Engineer: The target is a TonB C-terminal domain-containing protein from Actinomycetota: MTGALLAAVLAVPLPAAEPRPEPVRCPQGAADCEAVSGRIVFVERVDPDGDGDLHVVVTAGSITGPGLTAIDVRKGLRPKRDPSIGDRASAAGPVQTGSYGQQQIHALRFRVER

The starting nanobody, numbered sequentially, is: EVQLVESGGGQVETGGSLRLSCQASGSPIIRYLLAWFRQRPGKEREFVATIAGIRAYTTYGSSVKGRFTISRDNAKSTVYLQMNSLKPEDTAVYYCYALRNKRESWGQGTQVTVSS

The two are predicted to dock like this:
Amino acid sequence: MTGALLAAVLAVPLPAAEPRPEPVRCPQGAADCEAVSGRIVFVERVDPDGDGDLHVVVTAGSITGPGLTAIDVRKGLRPKRDPSIGDRASAAGPVQTGSYGQQQIHALRFRVER
Amino acid sequence: EVQLVESGGGQVETGGSLRLSCQASGSPIIRYLLAWFRQRPGKEREFVATIAGIRAYTTYGSSVKGRFTISRDNAKSTVYLQMNSLKPEDTAVYYCYALRNKRESWGQGTQVTVSS
């Protein structure tokens, strides 16, 4: 009667899920600053090569319309890879009224969650 | 600038259906964020649905999700809102909305009345 060798299979732990980035916040003391975090429903690219401003609309807040907020992202804040419709984003910055009356956040901070 | 004209509003009984249309003119609509908003009596205007992008990505307000469907016909420059299982609280003026290059355009609105 040969005893069975129990091979100890070391359980490889599943990799921990990477934490989602924290939503951005308004800088302390910023006047007229708002912060939003939500699903991207629209992206406009001024320059396909990434040198221009990015205009993003999220389903969050009510800055542009009830449940919608438009965000202007100047090229210096633009992510290396542009966001897509369906991604999540957060933005913080002053609220301004554009030439056509649209309320929007001019982002001082902008982050995309893929 | 795109110009928007809604049609298809009217009176319908609870549980009924309506289809709103929004004719856009002036530019191809595929490049726009297109949406429907509504204003219920005594309330602020509220988001209903959006459609945008080549893949026609859609989103819905929580009160209409599963009952309403936004769609578009790019060749006809028309946006639709199919409204099913209508409730009295869906009574509102419905507005078509378009956004491109930071410029928004609104239709004049079409009345939907859902009777008990």

Analyst: Every structure and binding effect here is predicted by computation, not measured.

Engineer: Classify the binder's A52L/G53L/L99N/K102T variant as affinity-enhancing, affinity-reducing or neutral.

Analyst: Strongly affinity-reducing, by prediction. Binder A52 and L99 originally rest against target F42, while K102 forms a salt bridge with target D72. The variant has no reliable pose, so no single edit can be blamed.

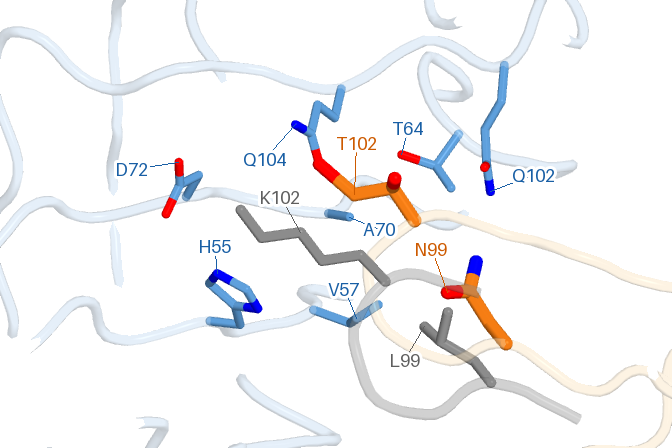
K102T and L99N near target H55, V57 and D72, with old side chains gray, new ones orange and target residues blue. These views use one predicted model apiece and draw its polar contacts as dashes; the text follows the consensus of the predictions, so the two can differ.

Engineer: Would R103S leave binding unaffected?

Analyst: No, predicted binding drops sharply. In CDR3, R103 lies against target Y100 and hydrogen-bonds to it. Serine is probably too short to cover that ring, and no convincing pose emerges.

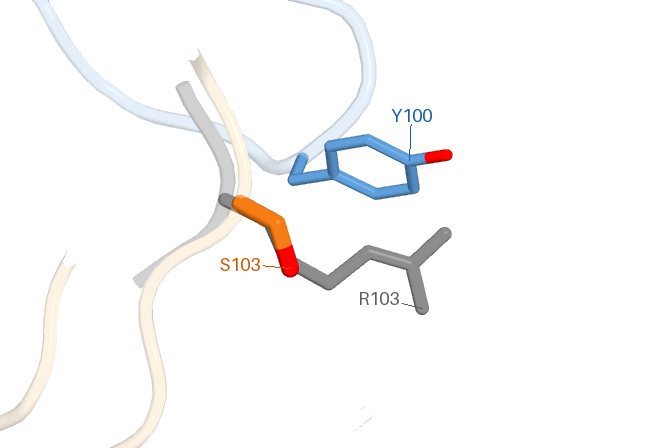
R103S, overlaid on the baseline pose, by target Y100.

Engineer: Is L33I/N101P going to bind worse?

Analyst: Yes, much worse in the prediction, with placement uncertain. CDR1's L33 contacts target F42 and V57, and binder N101 makes a backbone hydrogen bond to target E44. Proline lacks a backbone NH and may break that bond, though isoleucine's branching could also matter.

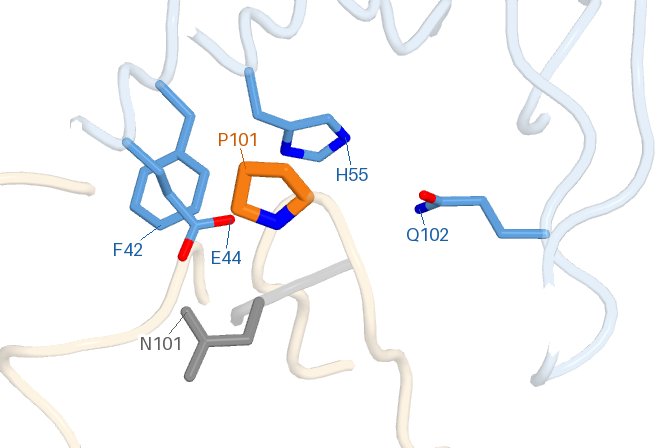
N101P, overlaid on the baseline pose, near target F42 and E44.

Engineer: What is the net effect of R31K/I54K?

Analyst: A predicted gain, and this becomes the baseline. CDR1 position 31 only grazes target F42 before and after, and CDR2 position 54 never makes steady contact. The contacts don't explain the improvement.

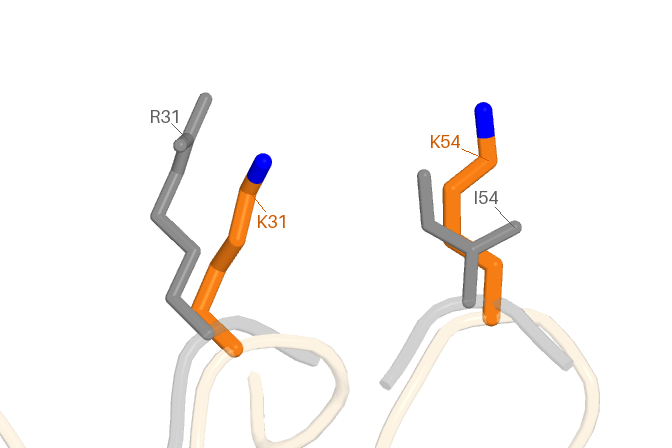
R31K and I54K, with no target residue close enough to draw.

Engineer: Say what Y57V/K102T/R103E/E104L does to the interaction.

Analyst: It loosens the modelled interaction greatly, leaving no dependable pose. CDR2's Y57 had covered target R39, I85 and G86. The CDR3 edits remove positive charges beside target D72 and Y100, but their effects can't be separated.

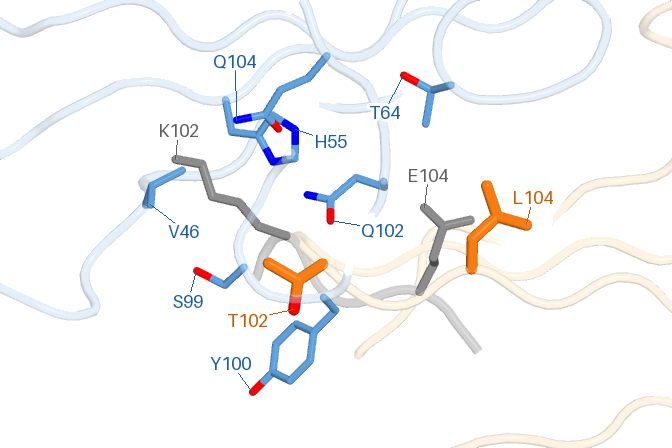
K102T and E104L near target H55, T64 and Q102.

Engineer: Does K102G make this a better binder?

Analyst: No, it's predicted to be no different, so the baseline stays. Lysine bonds to target E44 through its backbone, leans on H55 and pairs with D72. Glycine merely brushes target E44, Y100 and Q102, suggesting the salt bridge is dispensable.

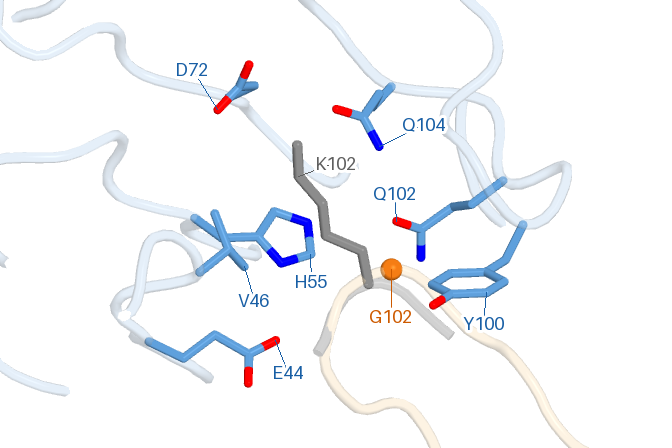
K102G near target E44, H55 and D72.

Engineer: How would you classify R103Y?

Analyst: As strongly affinity-reducing in the prediction. Tyrosine keeps contact with target Y100 and adds a hydrogen bond. Elsewhere, binder R100 gains a salt bridge to target E44, but binder L99 moves from target F42 to V57, and binder K102 leaves target H55. The ring may be displacing CDR3.

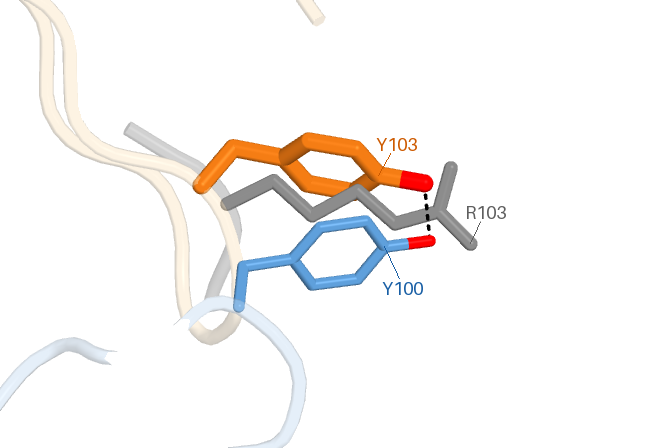
R103Y beside target Y100.

Engineer: Is it true that L33Y/Y97H would leave binding unaffected?

Analyst: No, computed binding falls steeply, and no pose is trustworthy. Binder Y97 only skims target Q102, whereas L33 sits on target F42 and V57. Tyrosine may crowd that greasy patch, although histidine could contribute.

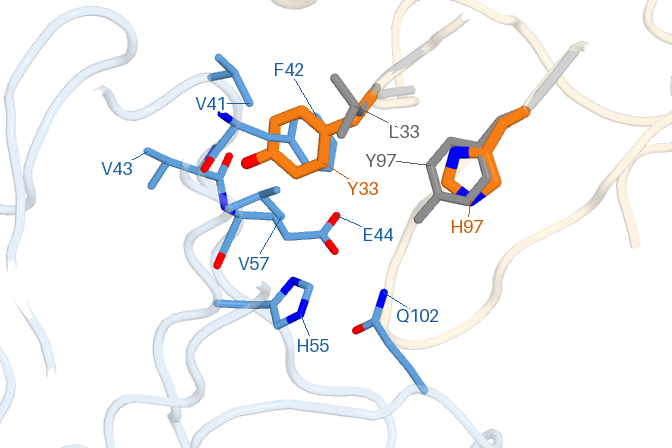
L33Y and Y97H, overlaid on the baseline pose, near target F42, V57 and Q102.

Engineer: Will K102I/R103V bind worse?

Analyst: Yes, it's expected to be far worse. Isoleucine contacts target H55 and Q102 but loses lysine's bonds to E44 and D72, while valine still meets target Y100. Glycine tolerated losing those bonds, so adjacent branched residues may instead strain the loop.

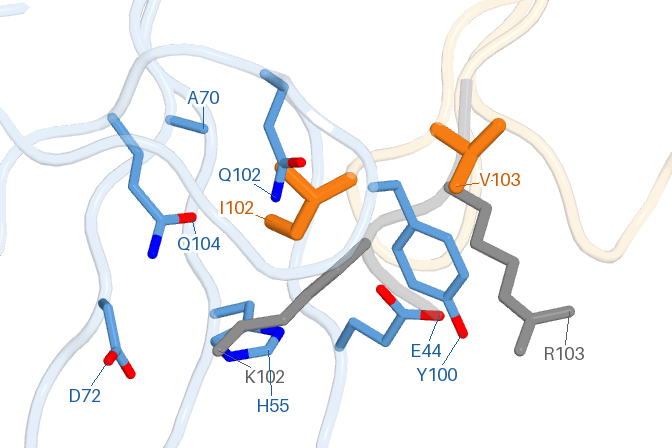
K102I and R103V near target H55, D72 and Y100.

Engineer: What's the net effect of altering the baseline with E104Q?

Analyst: A gain in predicted binding, so it's carried forward. Both residues at this CDR3 position lightly touch target T64 and Q102. However, binder F47 now reaches target T59, and binder Y97 reaches target L68. Removing the charge may let this face settle closer.

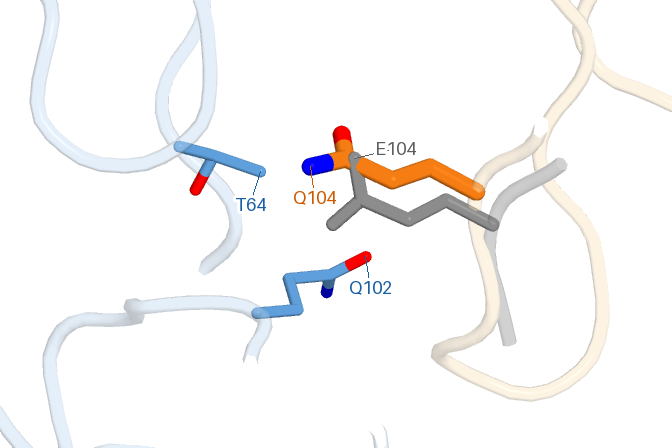
E104Q near target T64 and Q102.

Engineer: What does Y32V/T59V/K102S/Q104L do to the interaction?

Analyst: It's predicted to loosen it considerably. The valines preserve contacts with target F42 and V41. Serine trades the salt bridge for hydrogen bonds to target H55 and Q102, and leucine loses a faint touch on target T64. Binder L99 also leaves target F42, which may matter more than the new bonds.

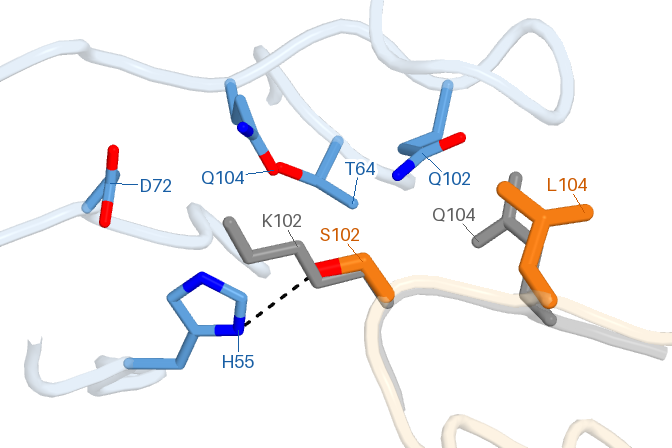
K102S and Q104L near target H55, T64 and Q102.

Engineer: Does L33I/T50W/T59V/L99Y improve the binder?

Analyst: No, the prediction is much worse, without a credible pose. All four original residues face the hydrophobic patch of target V41, F42 and V57, T50 only marginally. The two large rings may overfill that space.

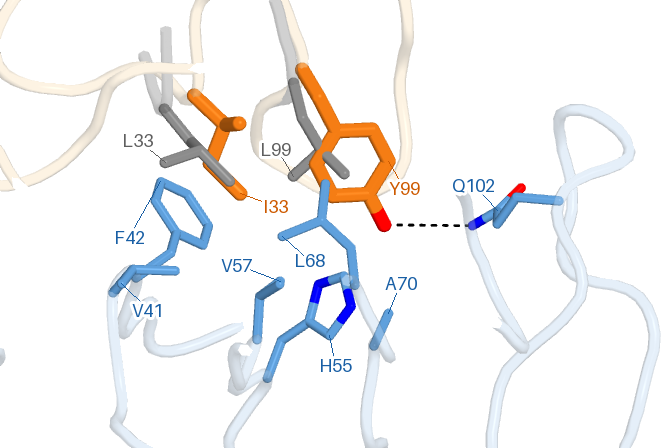
L99Y and L33I near target V41, F42 and V57.

Engineer: Classify Y57W/Y97T/R100Y/R103I.

Analyst: Heavily affinity-reducing, as modelled. Binder Y57, Y97 and R103 had rested on target I85, L68 and Y100 respectively, with binder R100 at the margin. The new pose is too uncertain to show which disturbance matters.

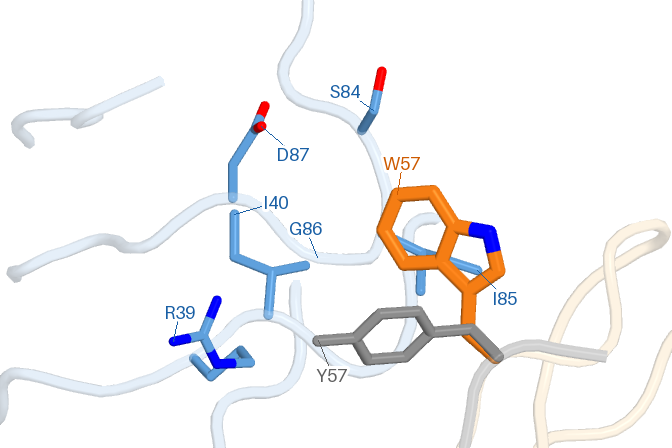
Y57W, overlaid on the baseline pose, near target R39, I85 and G86.

Engineer: Would P28D/Y57V/N101H/K102G leave binding unchanged?

Analyst: No, predicted binding rises, giving a new baseline. CDR1 position 28 remains without steady contact. Valine keeps target I85 but releases G86, histidine preserves the backbone bond to target E44, and glycine gives up target H55 and D72. K102G was neutral alone earlier, and no single edit can be credited.

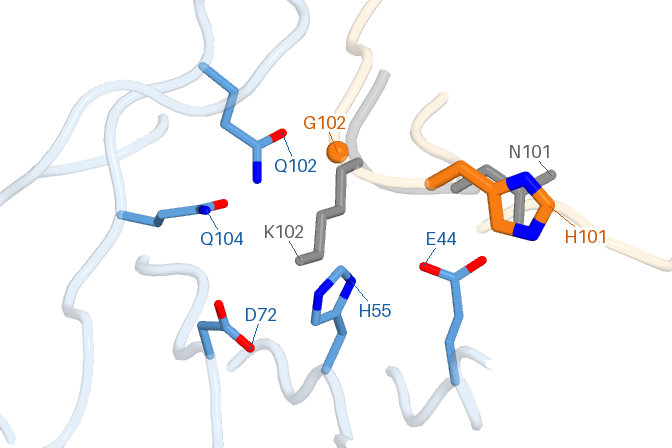
K102G and N101H near target E44, H55 and D72.

Engineer: Is R103V going to bind worse?

Analyst: No, about equally by prediction, and the baseline keeps arginine. Valine still lies against target Y100, although binder L33 loses target V57 and binder L99 loses target F42. Charge at 103 therefore seems optional beside glycine 102, and losing the L99 contact isn't always costly.

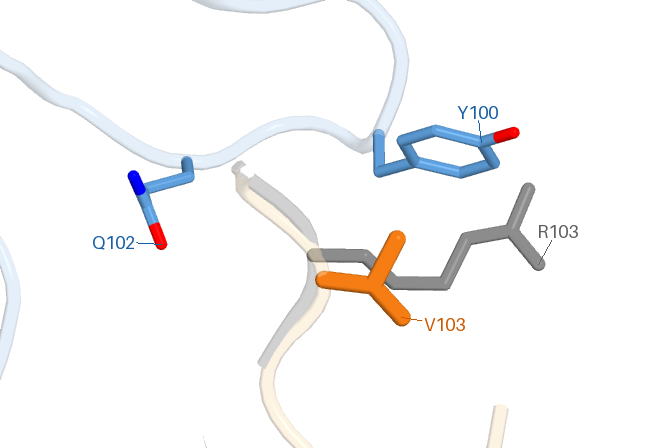
R103V near target Y100 and Q102.

Engineer: What is the net effect of G53I/T59K?

Analyst: A large predicted loss, with no settled pose. In CDR2, G53 just touches target I85 and T59 rests on target V41. Isoleucine may strain the loop, or lysine may bring charge against a nonpolar surface.

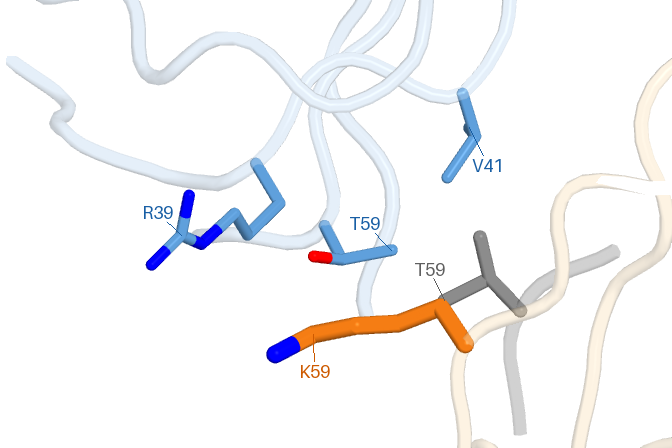
T59K near target R39, V41 and T59.

Engineer: Say what Y32E/Y97T does to the interaction.

Analyst: It greatly weakens the computed interaction, and placement becomes unreliable. Binder Y32 borders target F42, while Y97 rests on target L68. Glutamate puts charge near a hydrophobic ring and threonine may fall short of the leucine; either could be responsible.

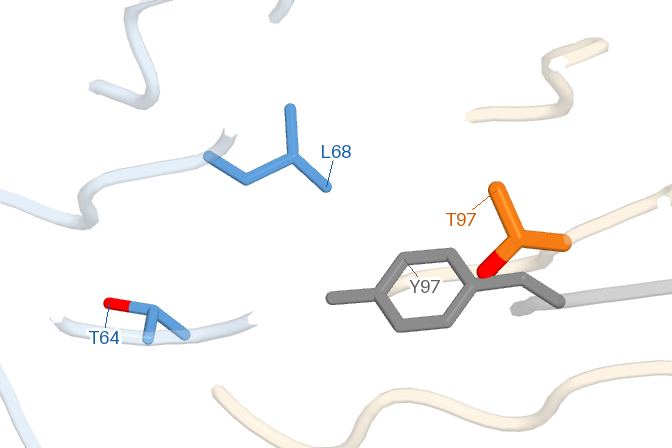
Y97T near target T64 and L68.

Engineer: Which design comes out best overall?

Analyst: The P28D/R31K/I54K/Y57V/N101H/K102G/E104Q design, predicted to bind far better than the start, with a confidently modelled interface: EVQLVESGGGQVETGGSLRLSCQASGSDIIKYLLAWFRQRPGKEREFVATIAGKRAVTTYGSSVKGRFTISRDNAKSTVYLQMNSLKPEDTAVYYCYALRHGRQSWGQGTQVTVSS

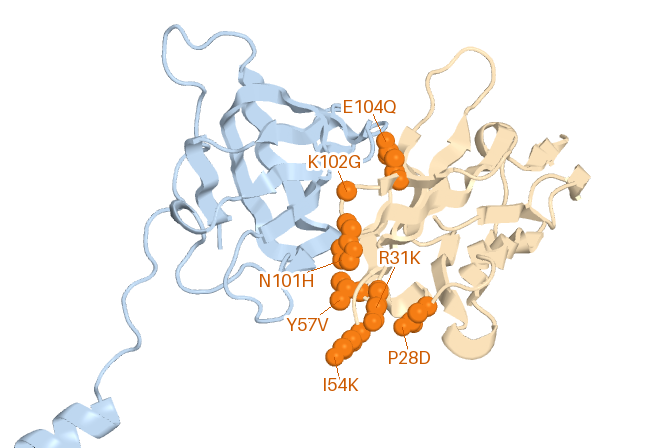
The final complex, with the target pale blue, the binder pale orange and changed side chains as orange spheres.

Engineer: What does this target want from a binder?

Analyst: The predictions favor modest side chains on the target's V41, F42 and V57 strand surface, supplied by binder L33, A52, T59 and L99. Binder aromatics F37, Y97 and W106 cover target P66 and L68, while binder F47 meets target T59. Valine suffices against target I85.

In CDR3, they favor a backbone bond from position 101 to target E44 and neutral glutamine at 104, which finally hydrogen-bonds to target T64's backbone. Glycine can replace the salt-bridging lysine at 102. Position 103 suits arginine against target Y100, or valine in the final setting.

They disfavor serine or tyrosine at binder 103. Bulk or charge against the hydrophobic patch, proline at 101 and a smaller residue at 97 also look risky, though that evidence comes only from combined edits.